Scientist: What surface does this 65-residue minibinder cover on its target, a nucleotidyltransferase from Bacteria candidate phyla?

Target: MTQAELLRHLVDALEAVGVEYMIGGSQASMYYGEPRLTRDVDVVVALRPEHLTGFLARFPASEFYVDEATAREALRTSGQFNIVHPGSGVKIDVYVNPDTPYDRTRLARRQRLPLVPGAEAYFARPEDVILYKLLYSRQGESDLHLRDVLGILRVSGPEVDRGYITEWADRLGLGMIWEQIRKQVD

Starting binder: PRTLLEIMKRVAEKLEDPFAKKQVERYARYVEEEFGGDPEEVDEKIRLFFEENPYLQEKYAKELQ

A model of the two together, with the target as the first chain:
């Protein structure tokens, strides 16, 4: 099983149970910025406890590994859990979308884009990819987040709504890092 | 033979989906403007672009022929 096949399977499972979702992270940034080789696939989900049984039923333990206790904790904490295909070593990180004004806004803004030939999926918009990468960079995660942000601004800059990013960056405590990044490309 | 940049522009011309067309056009423009003095780097960036965008690979392969 390839990563694209696992991602397609996950998207089909989410849509079948009626869960709002979007693909984010480095997968989304390849549509807007500099492509780079990555094995990370991140999916944001509005998964609720009533969905979980039907959702997990699409990942039988004979083929997949999903720790149900970890998944249930992620629902309570707006945390994360993983879906692994042990036969291939492919995994997807699933992030439970927090119920904040910004996180509701970014999920509502998601757009439908090509995933593979003949199939589409929901993806985060470029402004929201930028905002979350700034957030992860502030938390001490990989330097690749800021590189991805610069790539989006350099490749897609005219189409990126800087006013939207500035408004939310200020509200999220990211104003200084956003201004520093913007000065590098504007 | 055509350069990979010419091939990328032909892919954009033949795409009907407006998002896909704009994605390919903006990356071709970016690569030409920023790296146009280095044909090997331009080719490397274009190969990676199509490698990381599987939904475009069939159109890319057709234009390579």
């Amino acid at each position: 099983m390839t990563q694209a096949e696992l991602l397609r399977h996950l998207v089909d499972a989410l849509e079948a149970v009626g869960v709002e979702y979007m693909i984010g992270g480095s997968q989304a940034s390849m549509y807007y910025g500099e492509p780079r080789l990555t094995r990370d696939v991140d999916v944001v989900v509005a998964l609720r406890p009533e969905h979980l049984t039907g959702f997990l039923a699409r990942f039988p333990a004979s083929e997949f590994y999903v720790d149900e206790a970890t998944a249930r904790e992620a629902l309570r904490t707006s945390g994360q859990f993983n879906i692994v295909h042990p036969g291939s070593g492919v995994k997807i990180d699933v992030y439970v979308n927090p119920d904040t004004p910004y996180d509701r806004t970014r999920l509502a803004r998601r757009q439908r884009l090509p995933l593979v030939p003949g199939a589409e999926a929901y993806f985060a918009r470029p402004e929201d990819v930028i905002l979350y990468k700034l957030l992860y960079s502030r938390q001490g995660e990989s330097d690749l987040h800021l590189r991805d942000v610069l790539g989006i601004l350099r490749v897609s800059g005219p189409e990126v709504d800087r006013g939207y990013i500035t408004e939310w960056a200020d509200r999220l405590g990211l104003g200084m890092i956003w201004e520093q990044i913007r000065k590098q490309v504007d | 033979p055509r350069t990979l940049l010419e091939i990328m522009k032909r892919v954009a011309e033949k795409l009907e989906d407006p998002f896909a067309k704009k994605q390919v056009e903006r990356y071709a423009r970016y690569v030409e403007e920023e790296f146009g003095g280095d044909p090997e780097e331009v080719d490397e960036k274009i190969r990676l672009f199509f490698e990381e965008n599987p939904y475009l690979q069939e159109k890319y392969a057709k234009e390579l022929q």

Colleague: It covers a loop spanning Gly33 to Leu37, helical residues including Tyr31 and Val155, and a strand carrying Pro114 and Val116. All structures and outcomes here come from comparing computed interfaces, not from measurement. Each variant is built on the incumbent, the best design so far, and compared with it.

Scientist: Binder Tyr55, in helix 4, rests against target Tyr31, Pro114 and Val116. Is p.Tyr55Ile predicted to bind more strongly or more weakly?

Colleague: Much more weakly, with no reliable pose. Isoleucine may be unable to replace the broad aromatic contact in this setting.

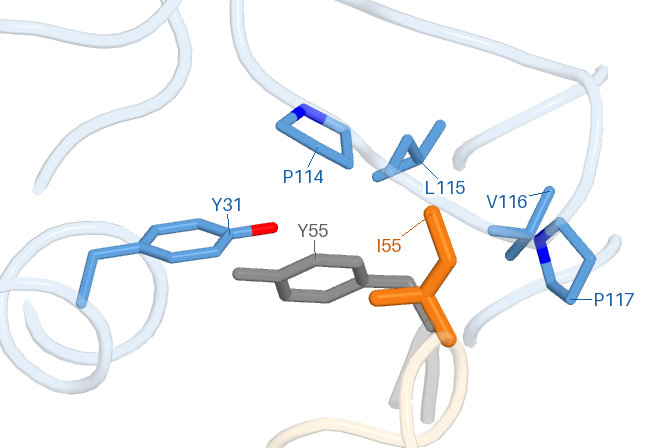
The p.Tyr55Ile variant on the earlier pose near target Tyr31, Pro114 and Val116, with the old side chain gray, the new one orange and target residues blue. Dashes in these pictures mark polar contacts in a single prediction; the discussion ignores those that don't recur across predictions.

Scientist: Binder Pro1, in a loop, has no consistent target contact. How would p.Pro1Met + p.Tyr55Ile change the predicted interaction?

Colleague: It would weaken it greatly. The placement is again uncertain, so Met1 offers no apparent rescue.

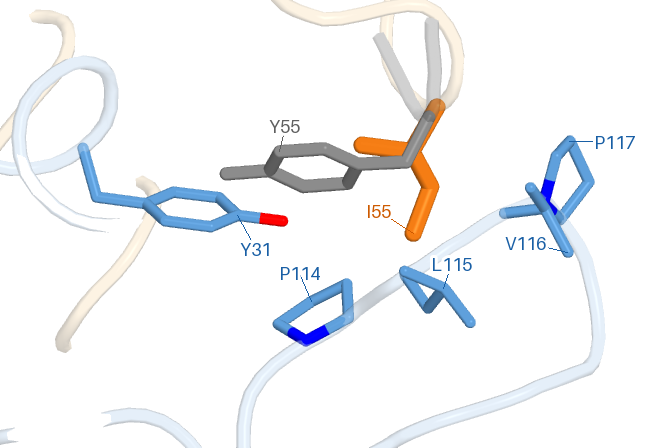
The p.Tyr55Ile mutation on the earlier pose, beside target Tyr31, Pro114 and Val116.

Scientist: Binder Lys45, in helix 3, forms a salt bridge with target Glu34. For p.Lys45Tyr, is the prediction gain, loss or wash?

Colleague: A large loss, without a dependable pose. Tyrosine lacks the positive charge that this glutamate probably needs.

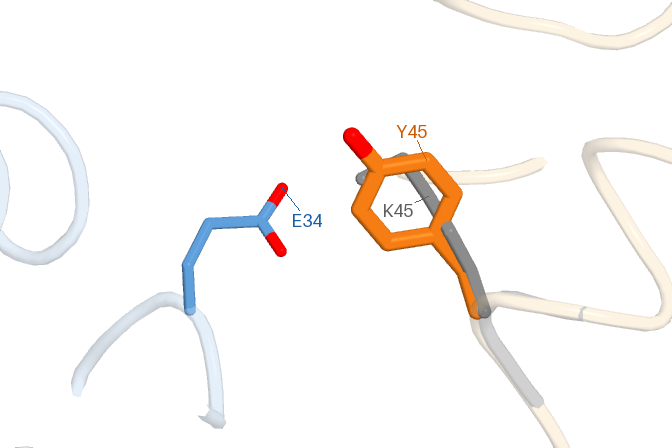
The p.Lys45Tyr variant on the earlier pose, beside target Glu34.

Scientist: Binder Glu52, in helix 3, lies against target Pro35, Arg36 and Leu37, and Tyr55 still meets Tyr31, Pro114 and Val116. Should p.Glu52Ala + p.Tyr55Ile bind more tightly or loosely?

Colleague: More tightly, by prediction, and it becomes the incumbent. Ala52 only grazes the target, Ile55 sits against target Pro114, Val116 and Pro117, and binder Glu51 now reaches target Leu37. Since Ile55 alone fares badly, Ala52 makes the difference here, though it is never tried alone. Removing a long, charged side chain may let the helices settle differently.

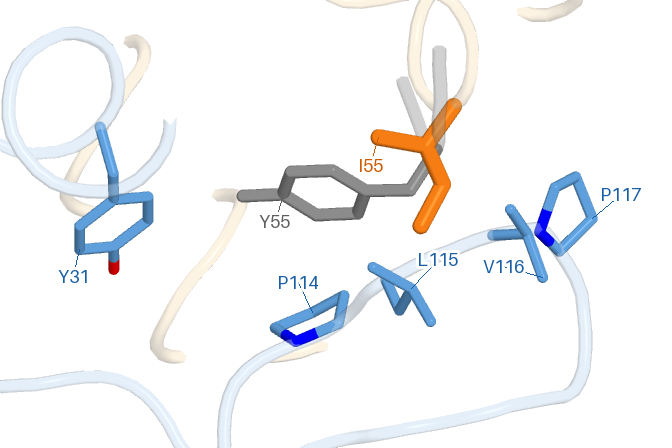
The p.Tyr55Ile mutation among target Tyr31, Pro114, Val116 and Pro117.

Scientist: Binder Gln23, in helix 2, touches target Tyr31, and Glu51 touches target Leu37. Is p.Gln23His + p.Glu51Gln a stronger or weaker binder in the prediction?

Colleague: Weaker. Both contacts persist, and His23 gains a hydrogen bond to the Tyr31 backbone, but binder Arg26 loses its own to that backbone. The trade may be unfavorable, although the charge lost at 51 could also matter.

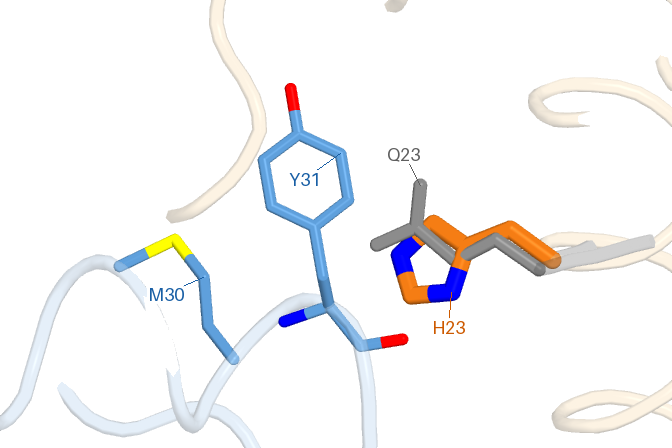
The p.Gln23His mutation beside target Met30 and Tyr31.

Scientist: Binder Phe19, in helix 2, contacts target Leu113 and makes a backbone hydrogen bond to target Tyr31. Binder Leu48, in helix 3, meets target Leu37. What would p.Phe19Val + p.Leu48Glu do to predicted binding?

Colleague: Weaken it sharply, leaving no trustworthy pose. Glutamate may sit poorly against leucine, and beta-branched valine is less comfortable in helices, but their effects cannot be separated.

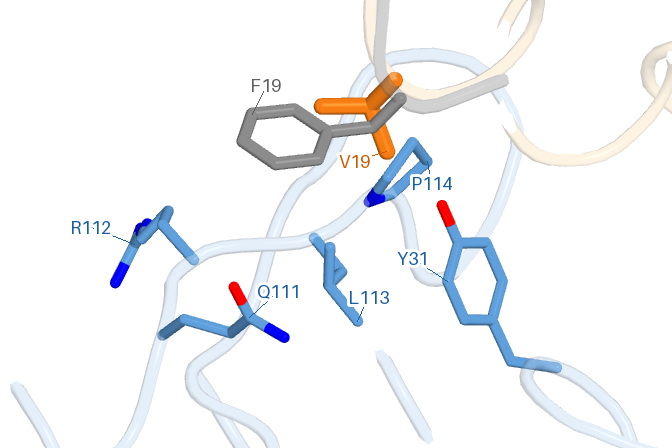
The p.Phe19Val mutation near target Tyr31, Leu113 and Pro114.

Scientist: Binder Tyr30, in helix 2, hydrogen-bonds to target Glu34 and lies against it, Arg154 and Val155. Gain, loss or wash for p.Tyr30Ile?

Colleague: A large predicted loss, with no convincing placement. Isoleucine has neither the hydroxyl nor the flat ring, and both probably help here.

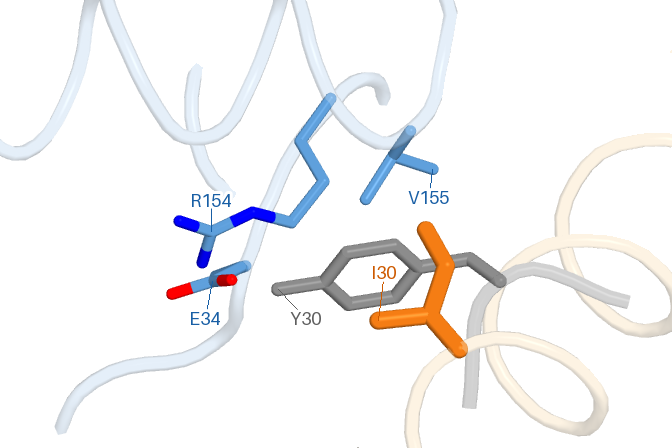
The p.Tyr30Ile mutation near target Glu34, Arg154 and Val155.

Scientist: Binder Asp17, in a loop, brushes target Pro114, while Ile55 covers Pro114, Val116 and Pro117. Is tighter or looser binding expected from p.Asp17Leu + p.Ile55Leu?

Colleague: Far looser. Leu17 finds no stable contact, and Leu55 keeps only Val116 and Pro117. Losing touch with Pro114 may contribute, but either mutation could be responsible.

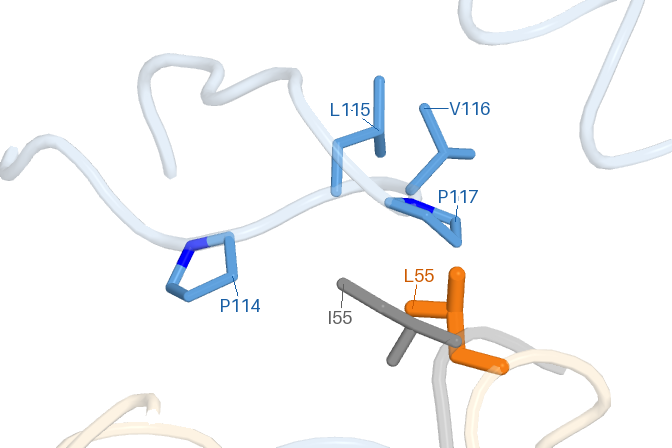
The p.Ile55Leu mutation beside target Pro114, Val116 and Pro117.

Scientist: Binder Arg26, in helix 2, lies against target Val155 and Ser156, hydrogen-bonds to Ser156 and the Tyr31 backbone, and pairs with Glu159. With Asp17 still brushing Pro114, is p.Asp17Pro + p.Arg26Gly predicted stronger or weaker?

Colleague: Much weaker. The binder adopts another pose, where Gly26 just grazes target Tyr65 and Pro17 has no lasting contact. Erasing arginine's network is a plausible cause, though proline might also distort the loop.

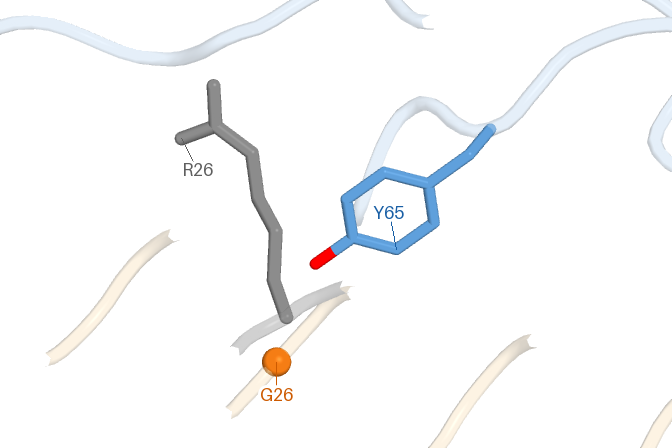
The p.Arg26Gly mutation near target Tyr65, with the old binder laid onto the new pose.

Scientist: Binder Phe19 still touches target Leu113 and bonds through its backbone to Tyr31. How would p.Phe19Ala change the modelled interaction?

Colleague: It would strengthen it greatly, making this the incumbent. Ala19 keeps the backbone bond and contacts target Pro114 instead of Leu113. A small, helix-friendly side chain probably allows a closer fit. Valine is also smaller than phenylalanine, but it is branched and comes paired with Glu48.

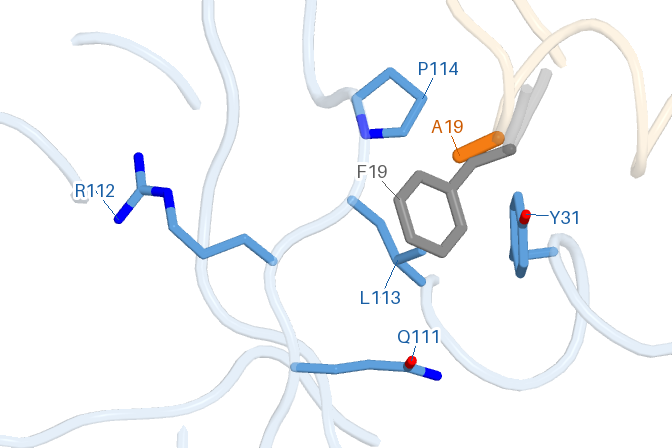
The p.Phe19Ala mutation near target Tyr31, Leu113 and Pro114.

Scientist: Binder Gln23 rests on target Tyr31. Does p.Gln23Asn come out as a gain, loss or wash?

Colleague: A predicted loss. Asn23 still touches Tyr31, so the contacts don't explain it. Asparagine's shorter reach or lower helix preference might.

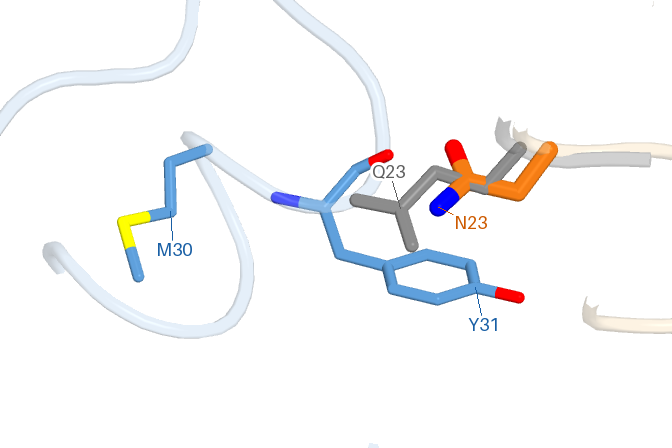
The p.Gln23Asn mutation beside target Met30 and Tyr31.

Scientist: Binder Phe49, in helix 3, sits on target Pro35, and Ile55 on Pro114, Val116 and Pro117. Should p.Phe49Tyr + p.Ile55Val hold more tightly or loosely?

Colleague: The prediction is more loosely. Tyr49 keeps Pro35, and binder Gln23 gains a hydrogen bond to the target's Tyr31 backbone, but Val55 loses Pro114. Valine may be too short, though the hydroxyl added at 49 could share the blame.

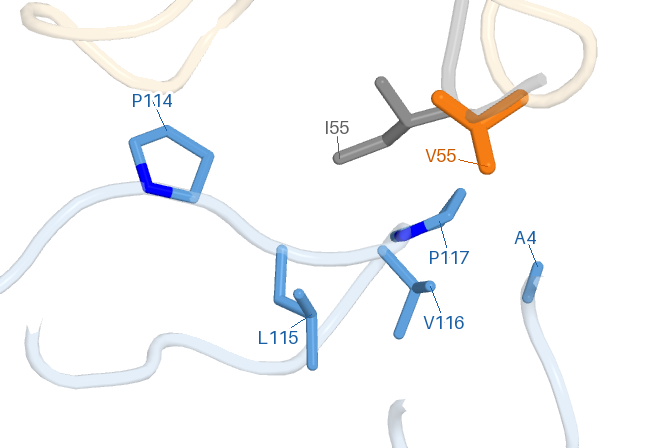
The p.Ile55Val mutation beside target Pro114, Val116 and Pro117.

Scientist: Binder Lys45 still pairs with target Glu34. Is p.Lys45Glu expected to be stronger or weaker?

Colleague: Far weaker, with no reliable pose. Like charges would now face each other. Since neutral tyrosine also fares badly, the missing positive charge is the likely common cause.

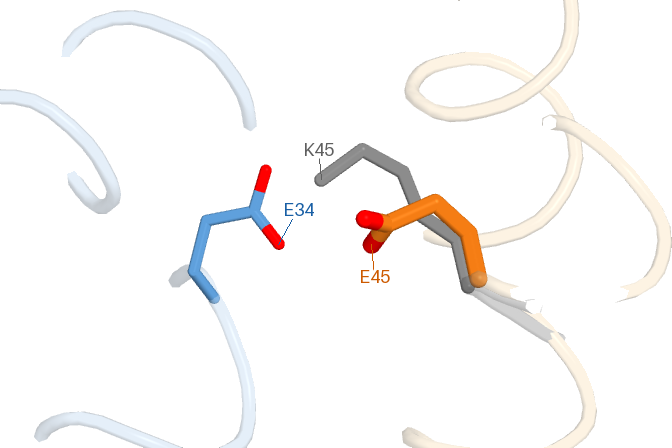
The p.Lys45Glu variant on the earlier pose, beside target Glu34.

Scientist: Binder Leu48 now meets target Pro35 and Leu37, and Ile55 still spans Pro114, Val116 and Pro117. How would p.Leu48Trp + p.Ile55Phe affect predicted binding?

Colleague: It would weaken it. Trp48 adds target Arg36 and a hydrogen bond to the Pro35 backbone, and binder Ala52 settles against Pro35. However, Phe55 retains only Pro117, and binder Glu51 loses Leu37. The added bulk may improve one contact at the expense of others, though neither mutation is isolated.

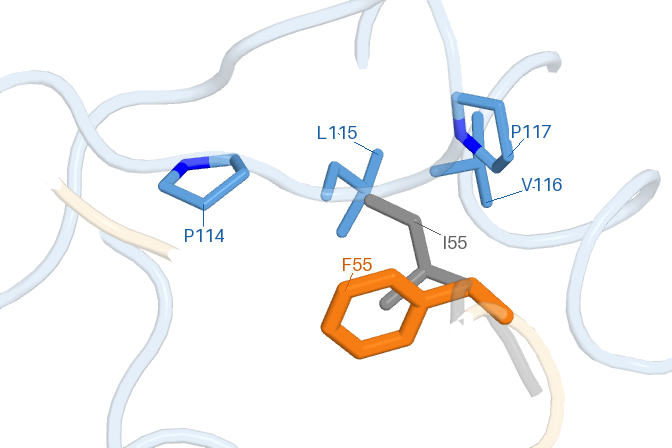
The p.Ile55Phe mutation beside target Pro114, Val116 and Pro117.

Scientist: Binder Tyr27, in helix 2, hydrogen-bonds to target Glu34 and lies against it, Pro35 and Val155. Is p.Tyr27Lys a predicted gain, loss or wash?

Colleague: A large loss, with the placement uncertain. Lysine could in principle pair with Glu34, but probably cannot replace the ring's packing.

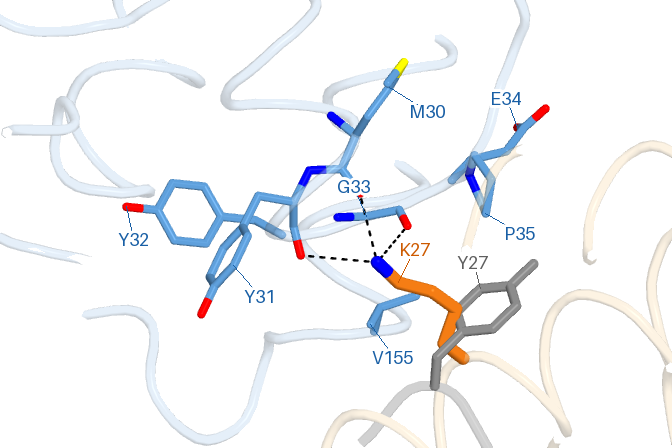
The p.Tyr27Lys mutation near target Glu34, Pro35 and Val155.

Scientist: Which design is best overall?

Colleague: The one carrying p.Phe19Ala + p.Glu52Ala + p.Tyr55Ile, with a confidently modelled interface and far stronger predicted binding than the start.

Final binder: PRTLLEIMKRVAEKLEDPAAKKQVERYARYVEEEFGGDPEEVDEKIRLFFEANPILQEKYAKELQ

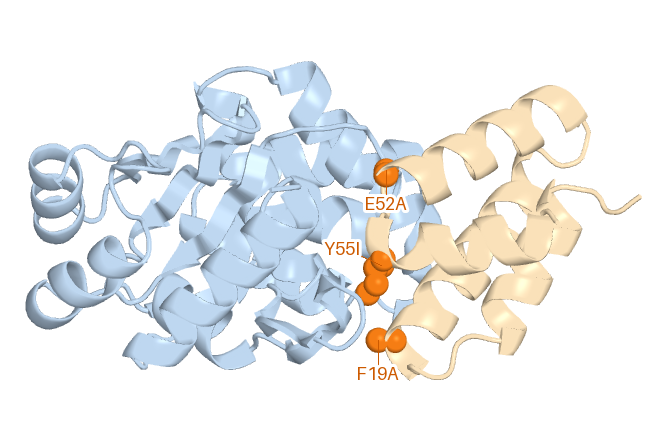
The whole final complex, with the target pale blue, the binder pale orange and side chains differing from the start as orange spheres.

Scientist: So what does this target want from a binder?

Colleague: The predictions favor surrounding target Glu34 with a positive charge at binder position 45 and tyrosines at 27 and 30, whose rings also cover target Val155. They favor glutamine at 23 against target Tyr31 and small alanine at 19 beside target Pro114. Isoleucine at 55 suits the target's Pro114, Val116 and Pro117 patch, provided it comes with alanine at 52.

On less direct evidence, they support binder Arg26 reaching target Ser156 and Glu159, and nonpolar Leu48 and Phe49 over the target's Pro35 loop. They argue against removing or reversing the charge at 45, replacing either tyrosine with the nonaromatic residues tried, shortening 23 or keeping a bulky ring at 19. Even an added hydrogen bond may not pay when neighboring contacts are lost.